Designing a nanobody against a Streptomyces peptidase M41 domain-containing protein

The target, a Streptomyces peptidase M41 domain-containing protein (possibly just one domain of it): MTTELARLRIRDCLAFDDRQYLLFTAVHEAGHAVAGAATGDFWMGETVLTIHPGALTDAYTEVSWGDIRTQLVYLPGGELAQMRWLHEQRLWTAMRGRATRNAALHDHAALRSLGFDWRARHAAAQEADAHLARHWSAVLDVAGRLAAAGRISGDEVCEVMNHHLFAP

The starting nanobody, numbered sequentially along its chain: QVQLQESGGGLVQAGGSLRLSCAASGSISSRSTTGWYRQAPGKQRELVAAISSRGSTYYANSVKGRFTISRDNAANTVYLQMNSLKPEDTAVYYCNVNSHGEYGGLEQYWGQGTQVTVSS

Folding the sequences together gives this model.
Amino acid sequence: MTTELARLRIRDCLAFDDRQYLLFTAVHEAGHAVAGAATGDFWMGETVLTIHPGALTDAYTEVSWGDIRTQLVYLPGGELAQMRWLHEQRLWTAMRGRATRNAALHDHAALRSLGFDWRARHAAAQEADAHLARHWSAVLDVAGRLAAAGRISGDEVCEVMNHHLFAP
Amino acid sequence: QVQLQESGGGLVQAGGSLRLSCAASGSISSRSTTGWYRQAPGKQRELVAAISSRGSTYYANSVKGRFTISRDNAANTVYLQMNSLKPEDTAVYYCNVNSHGEYGGLEQYWGQGTQVTVSS
């Protein structure tokens, strides 16, 4: 099964219109970026979102981590943000939950390759989720900017996070 | 599959210069970031400098103004120019590539490292 075919099946299970699917993808990358930036030992160049034929979306983030602990917190940030977004938007279903996990299988594989046990991975996911909760308005803002422009820089992510921390 | 080979390390006197090279064998995605890390004995590995595929750069505060990262796409090689070297810069320097495929996840590649020794 090709990677493109697997992505089409995931999109079918999500059952999103084009706008929802674009935002779903953008929220994944925004979750990574915000969780990483909140951890602090992290450099991000740019996140880029591309729309492919058939309205499939694809995104990546140019990153370097100062240490493996930062990577451990960064990796769960994408899926966790999508799960939070599904619940907040009242879009969550069991099928969408499974499709979200399937869309994040590469992140899970990368996470498992780091050589930490399940307790350490669970604690890192809790930290990532806490960062996302604290910075949720920034996650949504970053996702919206990424969806609109197709790209966002690490400097802009940090500026957005700072702005939202000091908003009344 | 990508293999990374560092070169250019060695022994140098304080105040001197070295240029490290990270040559990649195989196809590196245009969706990649190359980082230089260093690790002194008994210390944690630290990120020294990074360059994205689009040319954005990062430098750790301890090396800013002294080190320059650059990329030669034709040679599939990333360089670290290290000037005004200090004994504190003594470490094994590692090249890292973080690469994304289309619809694929993150893949990380590491070189074997090159020793830099700065004598006083």

Nothing here is measured in a laboratory: every structure and every outcome is a computed prediction.

How does a variant with Y103K, G104R and L106V in the binder's CDR3 compare with the starting design, our first incumbent? Result: it is predicted to bind more weakly. Binder Tyr103 lies against the target's Thr3, Arg7, His52, Leu56 and Asp58, whereas lysine meets only His106. Arg104 gains a salt bridge to target Glu29, and Val106 still rests on target Trp65. Losing the aromatic ring may cost more than the new charge pair returns, though the substitutions are not tested separately.

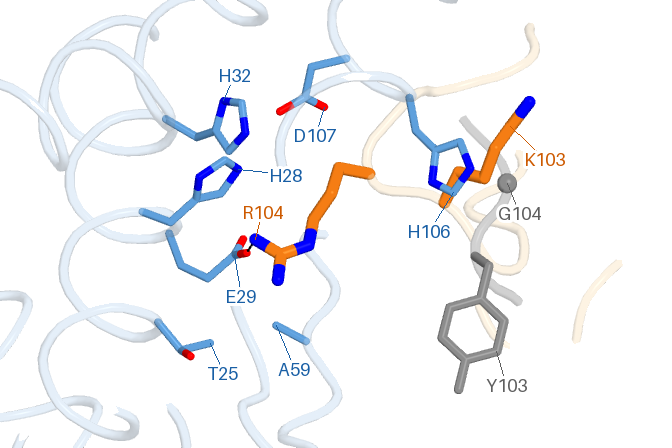
Y103K and G104R near target His28, Glu29, His106 and Asp107, with the old binder laid onto the new pose, old side chains in gray, new ones in orange and target residues in blue. These views use one predicted model apiece and draw its polar contacts as dashes; the text follows the consensus of the predictions, so the two can differ.

If we make R54N in CDR2 with H100A and Y103Q in CDR3, do we lose affinity? Result: yes, predicted affinity falls sharply. The variant gives up binder Arg54's salt bridge to target Glu46, the His100 ring that meets target Tyr60 and Thr61, and the Tyr103 ring. The binder can no longer be placed reliably on the target, so there are no new contacts to interpret. The starting design stays.

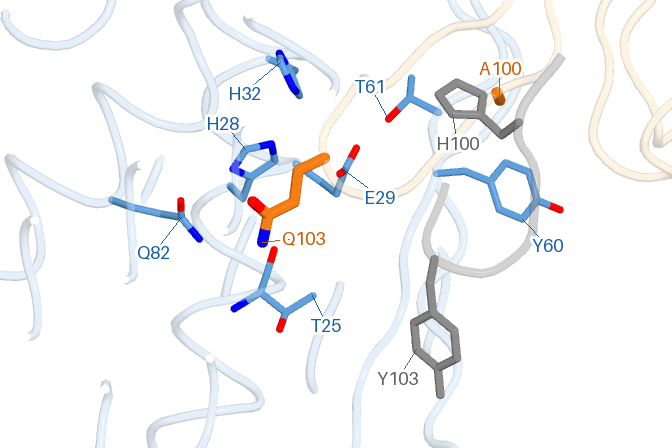
Y103Q and H100A near target His28, His32, Tyr60 and Thr61, with the variant laid onto the earlier design's pose.

Does binding survive E102R in CDR3 intact? Result: yes, it is predicted to improve, and this variant becomes the incumbent. Binder Glu102 only grazes the target. Arginine settles against target Thr25 and His28, hydrogen bonds to Thr25, and pairs its backbone with that of target Ala59. Since the target has Glu29 and Asp58 in this region, shedding a negative charge may matter as much as anything arginine adds.

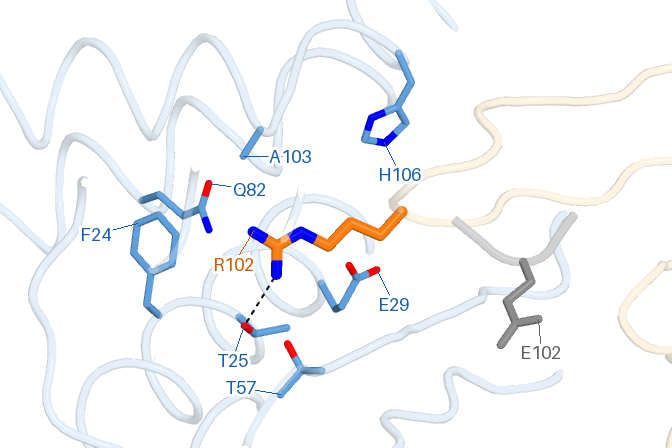
E102R near target Phe24, Thr25, Glu29 and Ala103, with the old binder laid onto the new pose.

What is the net effect of giving the incumbent H100R and R102E? Result: a large predicted loss in binding, so the variant is dropped. In the incumbent, binder His100 nestles against target His32, Tyr74 and Leu75 and hydrogen bonds to Tyr74 and Asp107. Arginine there forms salt bridges with target Glu29 and Asp107 but loses the Tyr74 hydrogen bond. Binder Glu102 pairs with target Arg7, yet sits close to the like charge of Asp58. Undoing the previous gain probably explains part of the loss, and new salt bridges do not rescue it.

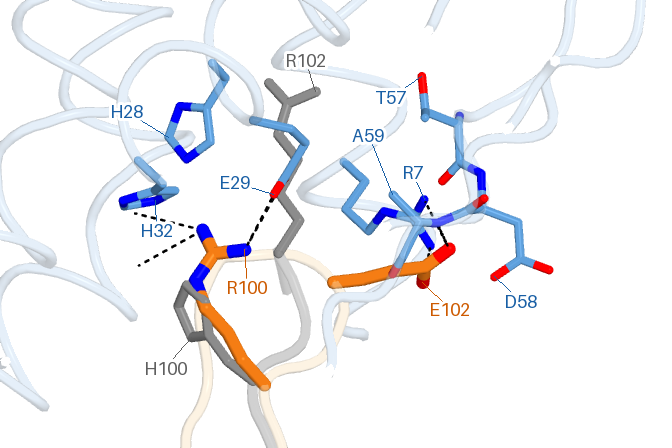
H100R and R102E with target Arg7, His28, Glu29, His32 and Asp58.

How does the variant with S56R in CDR2 and Y103W in CDR3 compare with the incumbent? Result: it is predicted to bind more tightly, and it takes over. Binder Ser56 merely rests on target Trp43. Arginine also hydrogen bonds to the backbone of target Met44 and Gly45 and reaches Asp155 for a salt bridge. Binder Tyr103, by now lying only on target Arg7, gives way to a tryptophan that spreads over Thr2, Arg7, Ile10, Asp58 and Ala103 and hydrogen bonds to the Thr57 backbone. Both larger side chains find more to hold, and either or both could supply the gain.

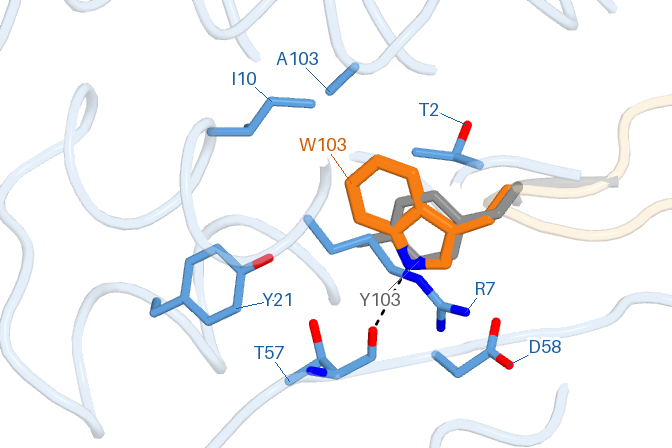
Y103W with target Thr2, Arg7, Ile10, Thr57, Asp58 and Ala103.

If we make R56D and H100Y, do we lose affinity? Result: yes, predicted affinity falls, and the incumbent stays. Binder Asp56 hardly reaches target Trp43 and Gly45, and it can replace neither arginine's hydrogen bonds to the backbone nor its salt bridge to Asp155. Binder Tyr100 occupies the histidine's site, bonding to target His32 and Asp107 but no longer to Tyr74. The charge reversal is the more visible damage, although the bulkier ring may contribute.

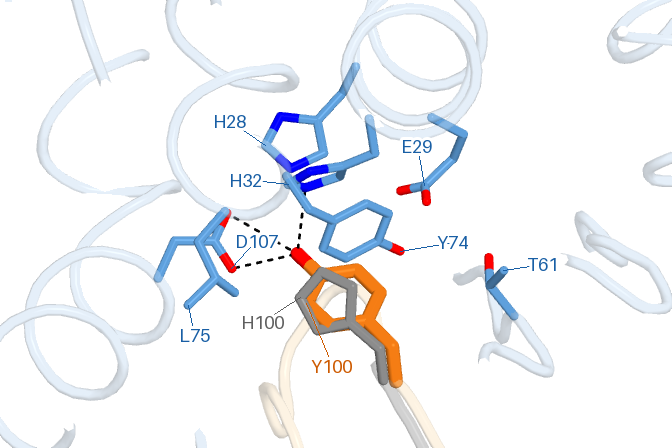
H100Y with target His32, Thr61, Tyr74 and Asp107.

Does binding survive H100R and G105Q, both in CDR3, intact? Result: no, it is predicted to weaken greatly, and neither substitution is kept. Binder Arg100 retains the histidine's partners and forms a salt bridge with target Asp107, while Gln105 leans on target His106. The neighbouring binder Arg102, however, loses its packing on target His28 and its backbone pairing with Ala59. Both variants carrying H100R fare much worse, which suggests that a long side chain here disturbs the loop, but neither tests it alone.

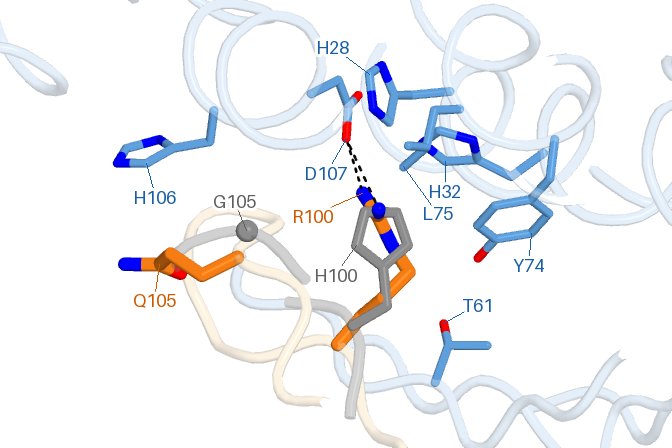
H100R and G105Q with target His32, Tyr74, His106 and Asp107.

What is the net effect of S32L in CDR1, A50R in CDR2 and R102W in CDR3? Result: a net loss in predicted binding, leaving the incumbent in place. Binder Leu32, like the serine, only brushes target Glu62. Arg50 stays on target Trp43 and adds a hydrogen bond to Ser64. Trp102 gains packing on target Phe24 and Gln82 but forfeits arginine's hydrogen bonds to His28 and the Ala103 backbone. Binder Thr33 and Asn98 also lose contacts with target Val63. The added bulk may unsettle the fit, though no single cause stands out.

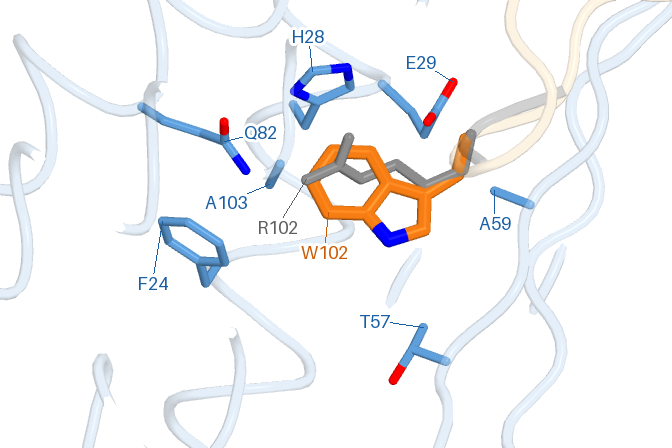
R102W with target Phe24, His28, Ala59, Gln82 and Ala103.

How does the R102Q variant compare with the incumbent? Result: it is predicted to bind about as well, and Arg102 is retained. Binder Gln102 leaves target His28 and Ala103, hydrogen bonding instead to Thr57 and the backbone of Asp58 and Ala59. A positive charge therefore seems unnecessary here. A flexible polar side chain that is not acidic appears to be enough.

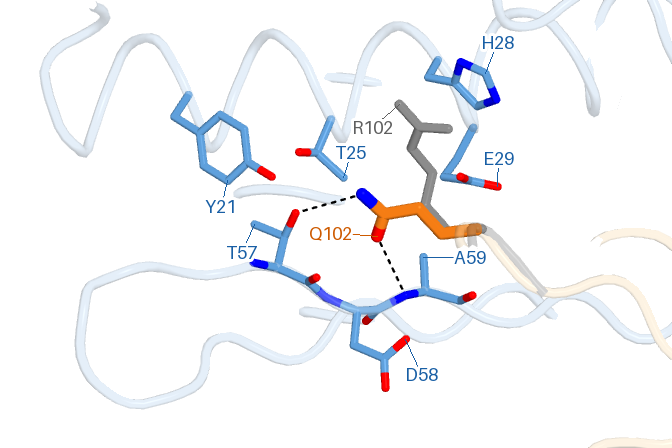
R102Q with target His28, Thr57, Asp58 and Ala59.

If we make A50G in CDR2 and G104R in CDR3, do we lose affinity? Result: no, predicted affinity is roughly kept, and the incumbent is unchanged. Binder Gly50 gives up most of alanine's contact with target Trp43, and Arg56 loses its contacts with Trp43 and the Met44 backbone. Binder Arg104, replacing a glycine at the edge of the interface, lies on target Met1 and Tyr60 and hydrogen bonds to the latter. The substitutions may cancel, or each may matter little.

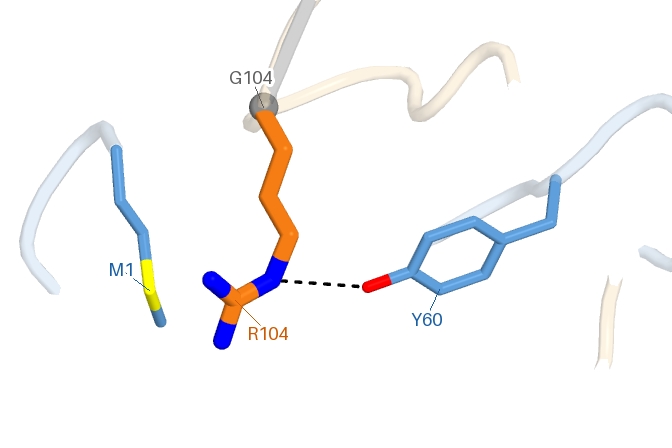
G104R with target Met1 and Tyr60.

Does binding survive T33A in CDR1, S52F in CDR2 and G101D in CDR3 intact? Result: yes, it is predicted to improve, giving a new incumbent. Binder Ser52 makes only glancing contact, while phenylalanine lies across two target strands, covering Trp43, Met44 and Gly45 on one and Glu62, Val63 and Ser64 on the other. Binder Ala33 stays on target Glu62 but lacks threonine's hydrogen bond to the Val63 backbone, and Asp101 scarcely meets the target. The new ring is the likeliest source of the gain, though this variant cannot establish that.

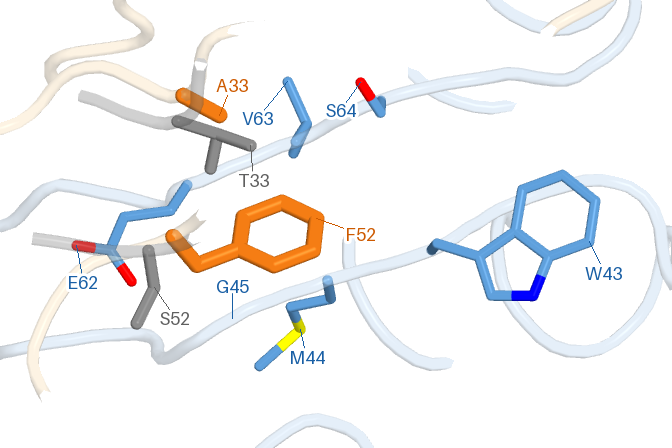
S52F and T33A with target Trp43, Met44, Gly45, Glu62, Val63 and Ser64.

What is the net effect of giving this incumbent F52S and W103G? Result: a net loss in predicted binding, so both rings stay. Binder Ser52 leaves the target strands largely uncovered. Gly103 keeps a backbone hydrogen bond to target His106 but none of tryptophan's packing around Arg7 and Ile10. Losing buried surface at both sites is a plausible cause, in unknown proportions.

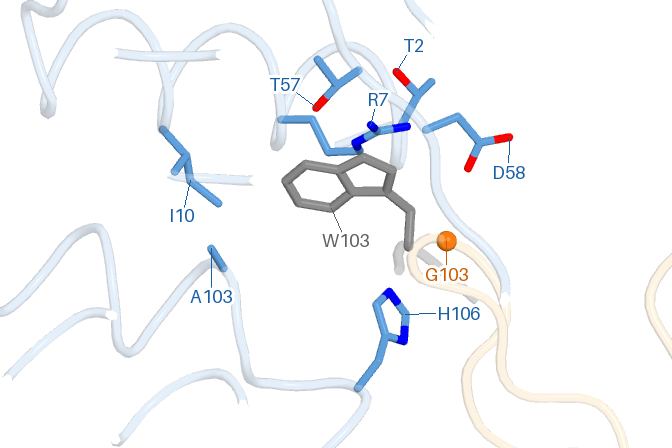
W103G with target Thr2, Arg7, Ile10, Asp58 and His106.

How does the F52Q variant compare with the incumbent? Result: it is predicted to bind more weakly and is set aside. Binder Gln52 still meets target Gly45 and Glu62, but not Trp43, Met44, Val63 or Ser64. This lone substitution shows that position 52 matters in the predictions, probably because a broad nonpolar ring covers the strands better than a slender polar chain.

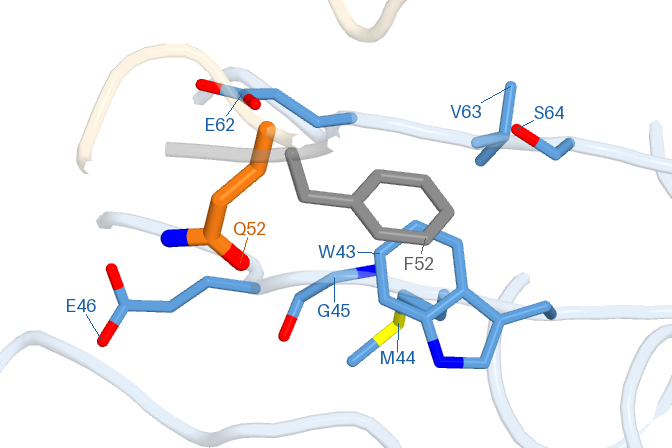
F52Q with target Trp43, Met44, Gly45, Glu62, Val63 and Ser64.

If we make A33T and W103G, do we lose affinity? Result: yes, predicted affinity falls, and the incumbent stands. Binder Thr33 recovers its hydrogen bond to the backbone of target Val63, while Gly103 again sheds the tryptophan's packing. Binder Arg56 also switches its salt bridge from target Asp155 to Glu46. Both variants carrying W103G lose ground, this one with Phe52 still present, which supports a role for the tryptophan without isolating it.

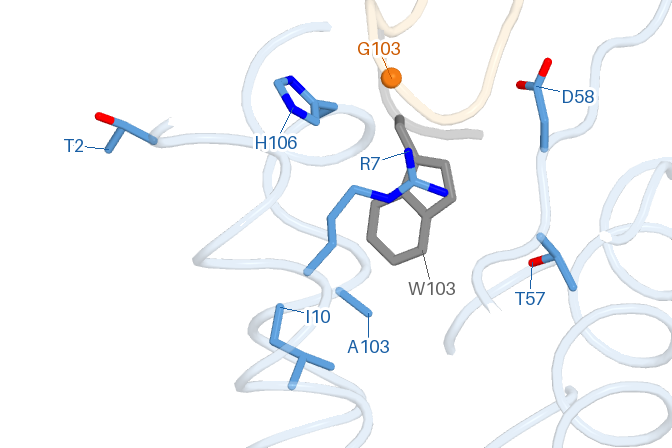
W103G with target Arg7, Ile10, Thr57, Ala103 and His106.

Does binding survive F52H intact? Result: no, it is predicted to weaken, and Phe52 is kept. Binder His52 gains hydrogen bonds to target Ser64 and the Gly45 backbone but no longer lies on Trp43 or Val63. Binder Arg56 loses its own bond to Gly45, and Arg31 its salt bridge to target Asp58. A smaller, polar ring seems a poor exchange for hydrophobic cover, even with hydrogen bonds added.

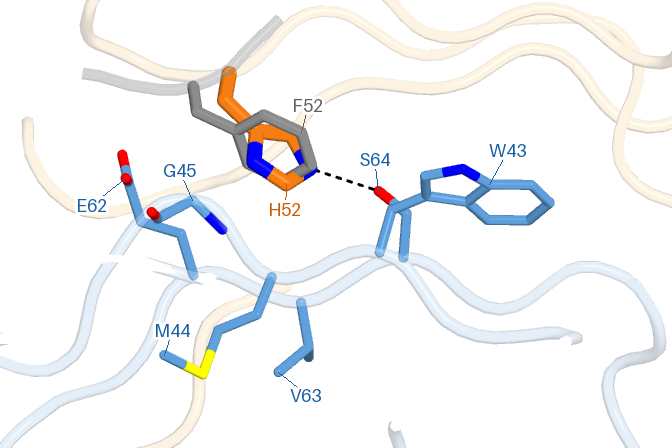
F52H with target Trp43, Gly45, Val63 and Ser64.

The best design overall carries T33A, S52F, S56R, G101D, E102R and Y103W. It has a confidently modelled interface and is predicted to bind far better than the starting nanobody.

Its sequence: QVQLQESGGGLVQAGGSLRLSCAASGSISSRSATGWYRQAPGKQRELVAAIFSRGRTYYANSVKGRFTISRDNAANTVYLQMNSLKPEDTAVYYCNVNSHDRWGGLEQYWGQGTQVTVSS

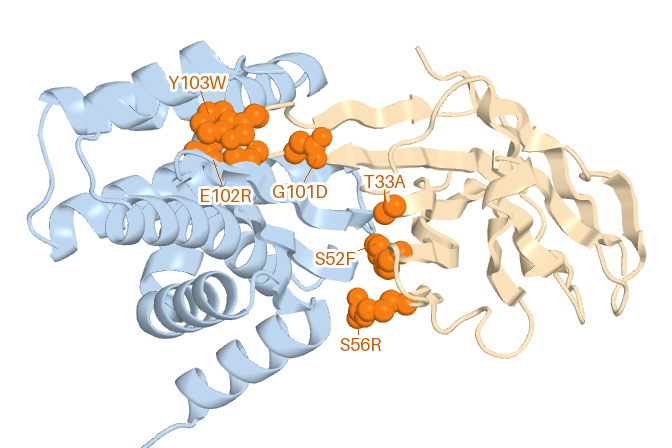
The whole final complex, with the target in pale blue, the binder in pale orange and the side chains that differ from the start as orange spheres.

What, then, does this target want from a binder? In CDR2, the predictions favor a broad hydrophobic ring at position 52, with phenylalanine covering the target strands around Trp43 and Val63. Beside it they favor Arg56, which reaches the target backbone and Asp155. In CDR3 they favor a compact histidine at 100, a flexible arginine or glutamine at 102, and a large aromatic residue at 103, where tryptophan lies on target Arg7 and Ile10. The evidence is firmest at 52 and 102, the only positions changed on their own. Binder Arg31 and Arg54 add salt bridges to target Asp58 and Glu46, and framework Tyr37 and Leu47 contact target Trp65.

The predictions argue against polar replacements at binder position 52 and glutamate at 102 and, less directly, against aspartate at 56, arginine at 100 and removal of the ring at 103. They favor keeping this close fit over collecting extra salt bridges or hydrogen bonds at its expense.